# An antibody Fv at the surface of a bacterial glyoxalase

The target is a bacterial glyoxalase. Its site consists of a helix near the C-terminus, the tail that follows, and a neighbouring patch of loop and acidic strand residues.

Target sequence: MRRIHIALGVRSLADSIADYTQRLAAQPHVIVPDQYALWRTDTVNFSIRQIPAGEAPALRHLGWEDDAASAFSETRDCNGIVWEEFGPEQQLQEILGLWPDAQIKR

Starting Fv: VH: EVQLVQSGAEVKKPGASVKVSCKASGYNFYRGIVHWVRQAPGQGLEWIGGIHFREETTIYRRKFQGRVTMTADTSTSTVYMELSSLRSEDTAVYYCARFVRGGFDYWGQGTLVTVSS VL: DVQVTQSPSSLSASVGDRVTITCRSSQSLDDEFIINQFSWYLHKPGKAPQLLIYEVSKRESGVPDRFSGSGSGTDFTLTISSLQPEDFATYYCMQVVGNSFTFGQGTKVEIK

A model of the two together, with the target as the first chain:
């Protein structure tokens, strides 16, 4: 089973959590205070990361969450956009490694 | 096969610095997370801090904040821990370890750092 | 600052004995939003520590069935159902809460 992965850099994490919770009709699966949020729906793996002050919001990368993946990999498409491939466990382990205070809904 | 190979033993005087290396092989290190743990003679395990290879983001135990620096060289799959202003109580075996699923599943062989006048 | 208190600090046992080691955390986790990052390690002199149990009760690959972990809230237990000669070692628990990575002080399991 695969979910499209979309990763954004955002200016205000709190405002973005409110907006994307409404747009995705789902509560975040992961919240890291002031740093990061992740939604996992049936079809979408959608993450946002707080960017440094003065930087513009942007697409960080795309990808696929795939139950069959056992490691991260990445390639670059013809437009220079990074595409990651990962399993849900690999993503969760990376989040906990970067932010051990991550709040993860089970 | 996952391996973490550390640099050799060091003898230092108080006030000096030490830099220990940890070279990883047998897995994709680009997104790896490595922590450092030490054990002083007759003591238990003590966590120092950790680093994400690609992001080079670090977390340090507050006790070591200001004295420890961790860096990564993704081209050689190597992380480094530098501890400055050494004291005799910093004498310990220093381990690097891979952080996965809330635990440390693979450990380096350890590096003895001796701080003595 | 999270404190993790491990008991006993040492014990004597014979091959075949059931051994129980406990750790108590100064801080309870909110189970609704947090994976409980609690692990157990075996450590022998001159060797690196070895992971036995992660996420409270999950056995690491290659670890024998005689090792089991349990617990919730502030209290966590490692059980060795039938002690073997290779199990005489020092055992450590470790808990991650926020940016606090805290080892228990260790339990030395010695031959009786």
């Amino acid at each position: 089973m695969r979910r499209i992965h979309i990763a954004l850099g955002v200016r205000s994490l709190a405002d973005s959590i409110a907006d994307y919770t409404q747009r995705l009709a789902a509560q975040p699966h992961v919240i890291v205070p002031d740093q990061y949020a992740l939604w996992r729906t049936d079809t979408v793996n959608f993450s946002i990361r707080q960017i440094p002050a003065g930087e513009a919001p942007a697409l960080r990368h795309l990808g696929w969450e795939d139950d069959a993946a056992s490691a991260f990999s990445e390639t670059r498409d013809c437009n220079g956009i990074v595409w990651e491939e990962f399993g849900p466990e690999q993503q969760l382990q990376e989040i906990l490694g970067l932010w051990p205070d991550a709040q993860i809904k089970r | 096969e996952v391996q973490l190979v550390q640099s050799g033993a060091e003898v230092k005087k108080p006030g000096a610095s030490v830099k220990v290396s940890c070279k990883a092989s047998g897995y994709n290190f680009y997104r790896g997370i490595v922590h450092w743990v030490r054990q002083a003679p007759g003591q238990g395990l003590e966590w120092i801090g950790g680093i994400h290879f690609r992001e080079e983001t670090t977390i340090y135990r507050r006790k070591f904040q200001g004295r420890v620096t961790m860096t990564a060289d993704t081209s050689t799959s190597t992380v480094y821990m530098e501890l400055s202003s050494l004291r005799s109580e910093d004498t310990a075996v220093y381990y690097c370890a891979r952080f996965v699923r809330g635990g440390f599943d693979y450990w380096g062989q350890g590096t003895l750092v001796t701080v003595s006048s | 600052d999270v404190q993790v208190t491990q008991s006993p600090s040492s014990l004597s046992a014979s091959v075949g004995d059931r051994v129980t080691i406990t750790c108590r955390s100064s801080q309870s986790l909110d189970d609704e939003f947090i994976i409980n990052q609690f692990s157990w390690y075996l450590h022998k002199p001159g060797k690196a520590p070895q992971l036995l149990i992660y996420e409270v009760s999950k056995r690491e690959s290659g670890v024998p069935d005689r090792f089991s972990g349990s617990g919730s809230g502030t209290d966590f237990t490692l059980t060795i159902s039938s002690l073997q000669p290779e199990d005489f070692a020092t055992y450590y628990c470790m808990q991650v809460v926020g940016n606090s990575f805290t080892f228990g002080q260790g339990t030395k399991v010695e031959i009786k």

All structures and effects on binding here are computed estimates, not measurements. Binder residues are marked HC or LC, the rest are the target's, and numbering runs sequentially along each chain.

At the start, HC R31 packs against F72 and forms salt bridges with E74, E84 and E94, while HC H52 hydrogen-bonds to E94 on the helix. CDR-L1 lies along the tail, pairing its backbone with I104.

## The light-chain rim and the charged patch

Applied to this binder, LC E32Y/N99L is predicted to be detrimental to binding. LC E32 only grazes I104 to R106, and LC N99 grazes P100. With both made more hydrophobic, the Fv cannot be placed reliably, which such marginal contacts do not explain.

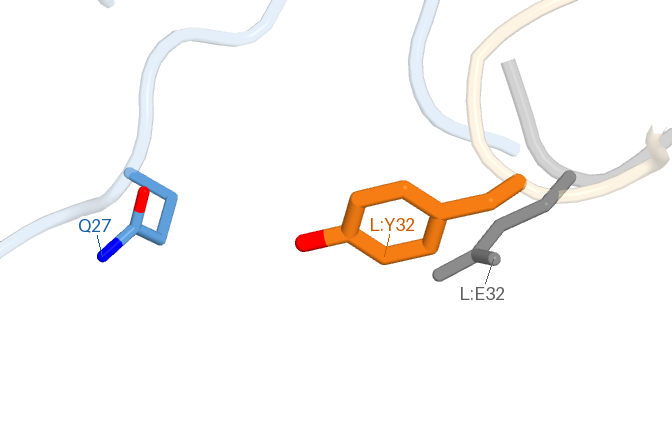
LC E32Y near target Q27, with the old side chain gray, the new one orange and target residues blue. Throughout, dashed lines are the polar contacts of just the one model drawn; the discussion ignores those that don't recur across predictions.

HC R31H/LC E32Q is compared with the parent, and its predicted binding is worse. No dependable pose emerges. Histidine is shorter than arginine and mostly neutral, so it probably cannot keep the salt bridges of HC R31, though the light-chain mutation may contribute.

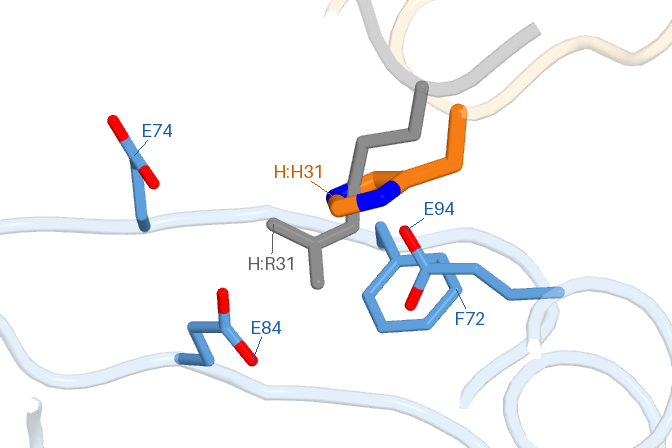
HC R31H with target F72, E74, E84 and E94.

The model says HC E55A/R101S weakens the interface. In the parent, HC E55 pairs with R49 and touches L98, while HC R101 rests on Q93 and hydrogen-bonds to it through the backbone. Shortening both plausibly costs packing, but the new pose is too uncertain to tell.

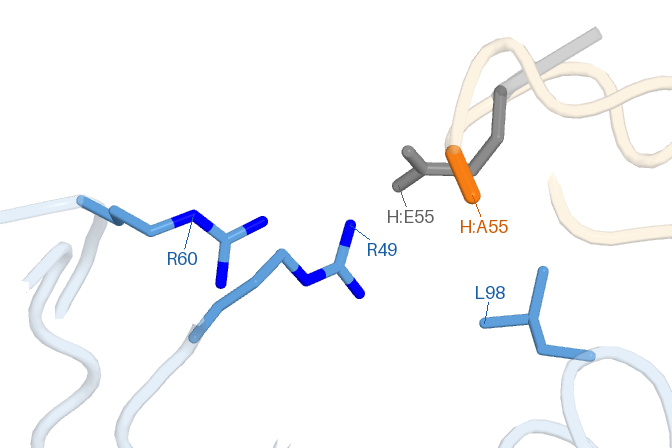
HC E55A with target R49, R60 and L98.

## The tail and the end of the helix

LC I34Y is predicted to harm binding. The isoleucine makes a main-chain hydrogen bond with I104, and the variant has no convincing placement. Tyrosine could make the same bond, so I suspect its bulk disturbs how the loop sits.

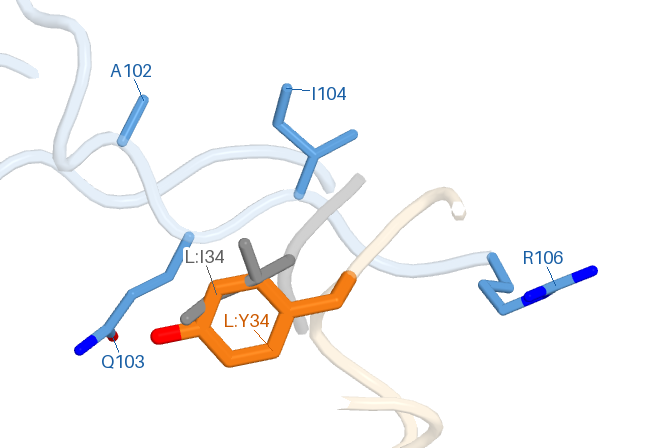
LC I34Y with target A102, Q103, I104 and R106.

Set against the parent, HC T57N/LC F33N is predicted to bind better, and it becomes the new parent. HC T57 hardly reaches L98, whereas the asparagine packs against it and hydrogen-bonds to its backbone. LC N33 gives up the phenylalanine's packing along Q103 to K105 and its backbone bond to I104. HC H52 also loses packing on E94, and HC R54 its bridge to E84. The new hydrogen bond may outweigh these losses, but neither mutation is tested alone.

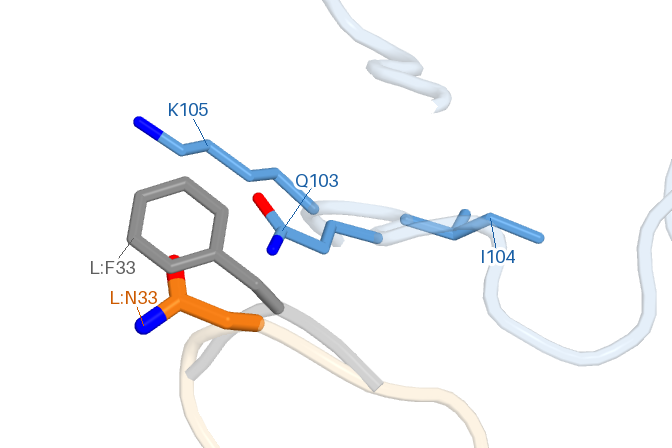
LC F33N with target Q103, I104 and K105.

According to the model, HC R31M/LC N99I greatly weakens the interface, leaving no trustworthy pose. Methionine could still cover F72 but offers the glutamates no charge. That seems a likelier cause than changing LC N99, which only brushes P100 and D101, although the two are not separated.

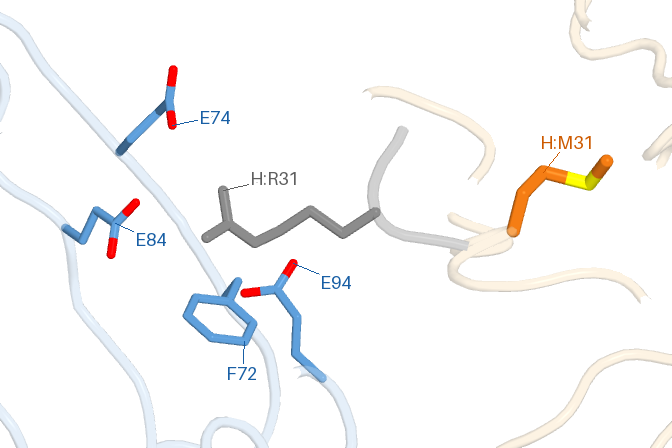
HC R31M, laid onto the earlier design's pose, with target F72, E74, E84 and E94.

LC V96L is predicted to benefit binding and is carried forward. One more carbon turns a glancing contact with P100 into real packing. HC F99 now meets target L96, and LC E32 and LC N33 gain backbone hydrogen bonds with R106. The design improves despite losing the bridge from HC E55 to R49.

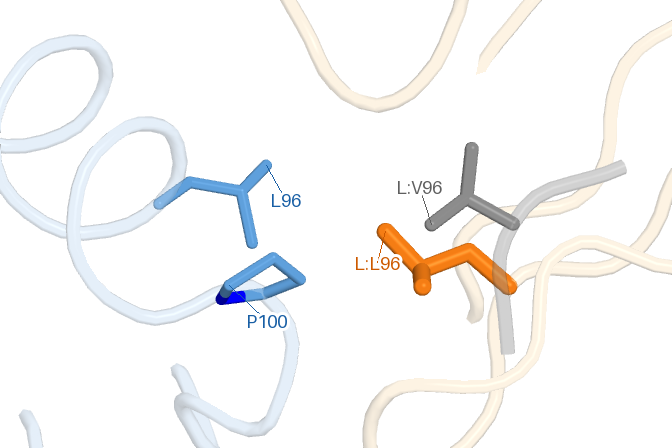
LC V96L with target L96 and P100.

## CDR-H3 and CDR-L1

The HC G102R design is computed to bind worse than the parent. The glycine just reaches target L96, and the arginine finds no stable partner. Neighbouring HC R101 gains a bridge to E89 and packing on the helix, but HC H52 loses its hydrogen bond to E94 and LC I35 leaves K105. Presumably making room for arginine shifts the interface unfavourably.

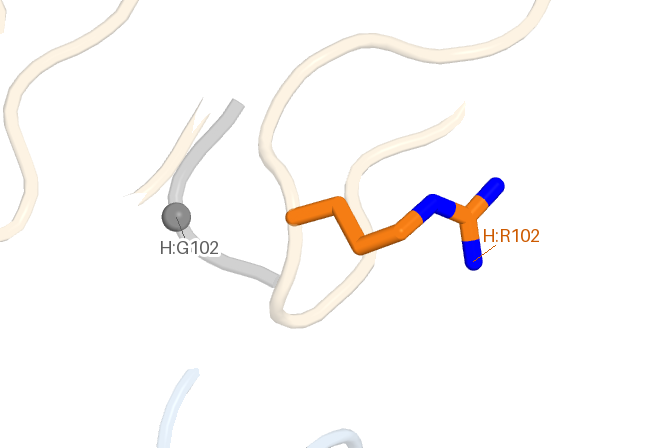
HC G102R, with the old binder laid onto the new pose and no target residue close enough to draw.

The model has LC I34E weakening the interface severely. In this parent the isoleucine packs against Q103 and K105. A glutamate might seem a good partner for that lysine, but no reliable pose is found, suggesting that nonpolar packing matters more here.

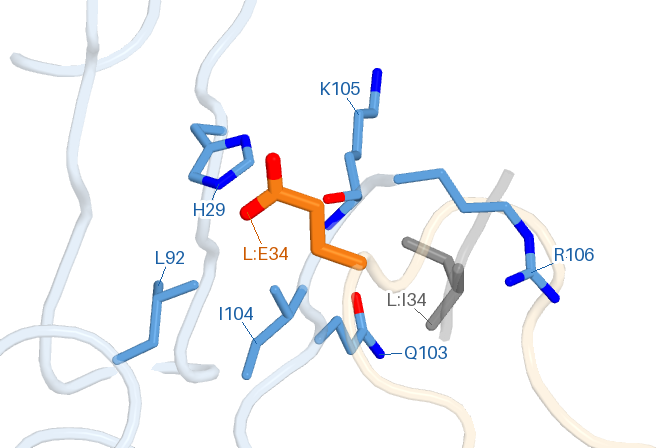
LC I34E, laid onto the earlier design's pose, with target residues including Q103, I104, K105 and R106.

LC I35F is expected to be detrimental to binding. The isoleucine pairs its backbone with I104 and packs along I104 to R106, while the ring reaches instead to target L92, L96 and A102, keeping contact with I104. The backbone bonds to I104 and R106 disappear, as does the packing of LC I34 on Q103. New hydrophobic contact and a restored R49 bridge apparently cannot pay for loosening the tail.

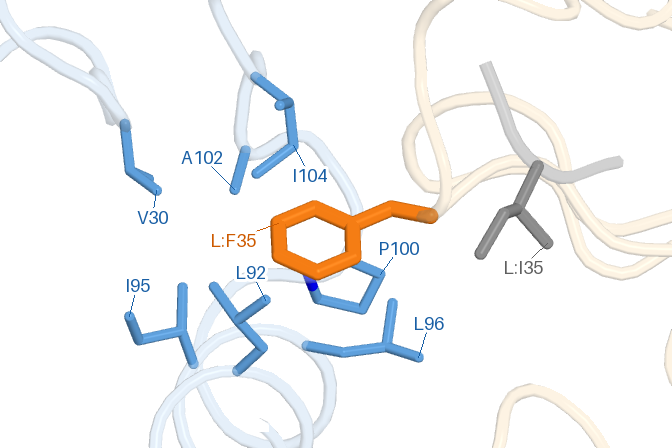
LC I35F, with the old binder laid onto the new pose, among target residues including L92, L96, A102 and I104.

## CDR-H2 and the surrounding loops

Compared with the parent, HC H52Q/LC L96V is predicted to bind far worse. It replaces the histidine that bonds to E94 and touches L98, and removes the leucine on P100. Undoing a favourable mutation is an obvious suspect, but without a credible pose the blame cannot be divided.

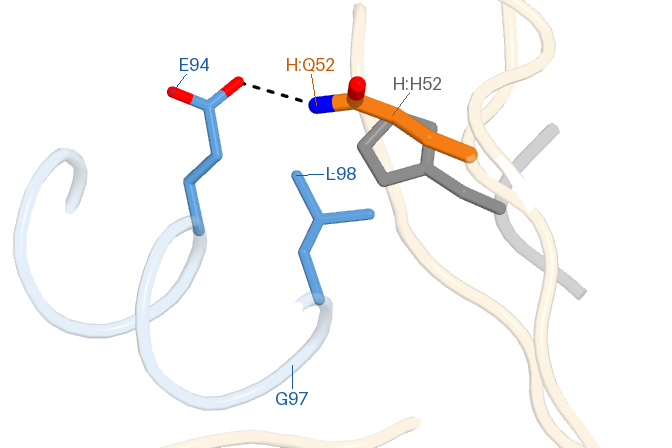
HC H52Q with target E94, G97 and L98.

In the model, HC N28Q/N57F weakens the interface. HC Q28 goes beyond the asparagine's faint contact to pack on F72 and bond to its backbone. HC F57 packs against L98, which HC N57 only grazes in this parent. The R49 bridge returns and LC I34 leaves K105. These are mostly gains, so the contacts do not account for the result.

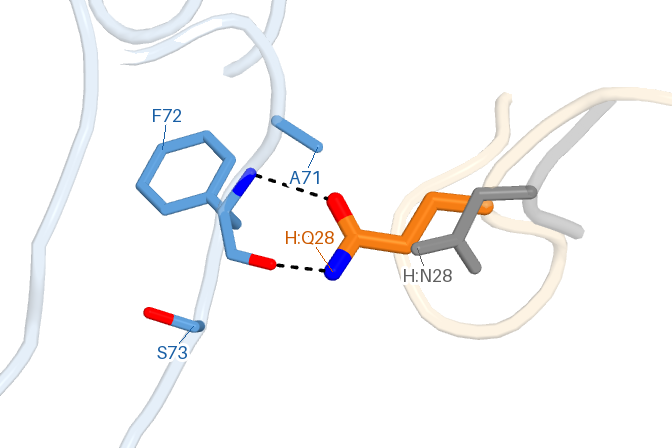
HC N28Q with target A71, F72 and S73.

HC H52Q/LC N33D is predicted to be strongly beneficial, and this design becomes the parent. HC Q52 keeps the E94 hydrogen bond and L98 contact, and adds packing on E94. LC D33 keeps the backbone bond to R106, and its charge may suit the basic tail. HC N28, HC Y30 and HC I33 gain packing on A71, F72 and E94 respectively, while HC E55 leaves L98 and LC N99 leaves D101.

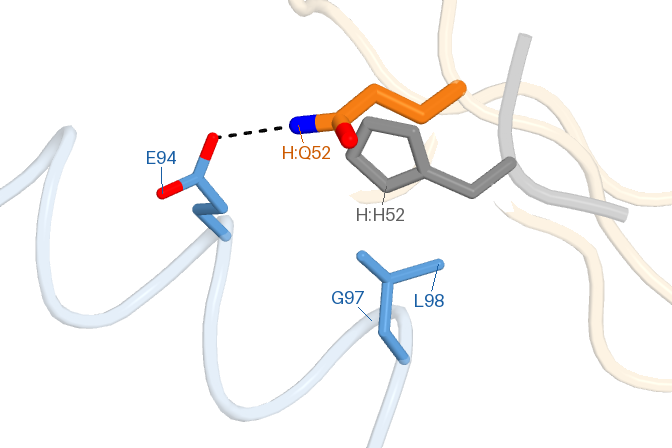
HC H52Q with target E94, G97 and L98.

Against this parent, the computed binding of HC Q52H/LC I34L is far worse. Histidine still bonds to E94 but no longer packs on it, and the recent CDR-H1 packing gains vanish. LC L34 adds contact with K105, and HC R31 regains its bridge to E74, evidently without compensating.

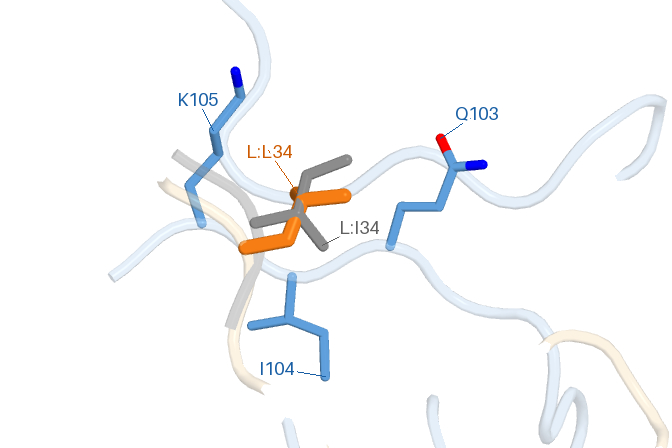
LC I34L with target Q103, I104 and K105.

The model says LC I34L alone leaves the interface about as strong, and the parent stays. Leucine keeps the Q103 contact and adds K105. Its neutrality points to HC Q52H as the cause of the preceding drop. Glutamine therefore appears valuable in this background, although it did not rescue the design carrying LC V96 and LC N33.

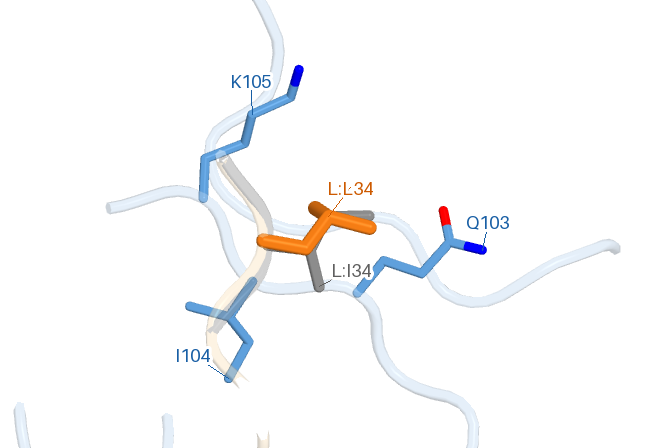
LC I34L with target Q103, I104 and K105.

HC E55Y is predicted to improve binding and is kept. The glutamate has no steady partner by now, and the tyrosine merely brushes E74. HC F99 gains packing on Q93 and HC R101 a backbone bond to it, while HC Q52 loses its packing on E94. Removing a negative charge near the acidic patch may matter more than the ring itself.

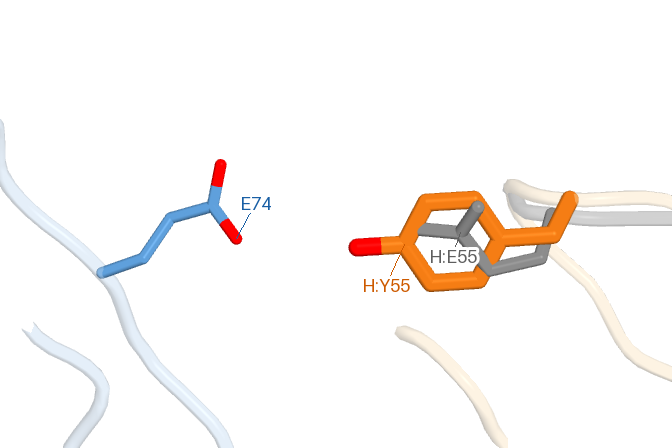
HC E55Y with target E74.

## The whole interface

The best design carries HC H52Q/E55Y/T57N and LC F33D/V96L. It is predicted to bind far better than the start, with a confidently modelled interface.

Final Fv: VH: EVQLVQSGAEVKKPGASVKVSCKASGYNFYRGIVHWVRQAPGQGLEWIGGIQFRYENTIYRRKFQGRVTMTADTSTSTVYMELSSLRSEDTAVYYCARFVRGGFDYWGQGTLVTVSS VL: DVQVTQSPSSLSASVGDRVTITCRSSQSLDDEDIINQFSWYLHKPGKAPQLLIYEVSKRESGVPDRFSGSGSGTDFTLTISSLQPEDFATYYCMQLVGNSFTFGQGTKVEIK

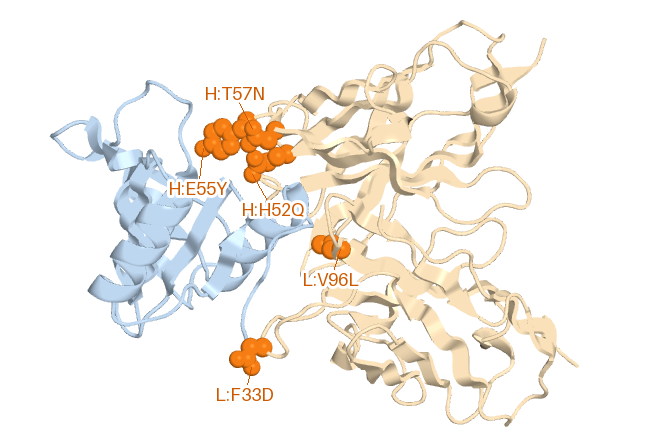
The final complex, with the target pale blue, the binder pale orange and side chains that differ from the start as orange spheres.

On the acidic side, the predictions favour arginine at HC 31, lying on F72 and pairing with E84 and E94, although its replacements come only in double mutants. Nearby they favour glutamine at HC 52 to bond with E94, and tyrosine over glutamate at HC 55. Asparagine at HC 57 sits against L98, but its benefit, like that of aspartate at LC 33, is never isolated.

The end of the helix and P100 are covered by nonpolar side chains: HC I33, HC I59, HC F99, LC F101 and LC L96, where leucine is preferred to valine. Along the tail, the predictions favour backbone pairing from LC 33 and LC 35, with isoleucine or leucine at LC 34 and isoleucine at LC 35. They argue against aromatic rings at those two aliphatic positions, glutamate at LC 34 and arginine at HC 102, and against buying extra contacts at the cost of hydrogen bonds to E94 or the tail.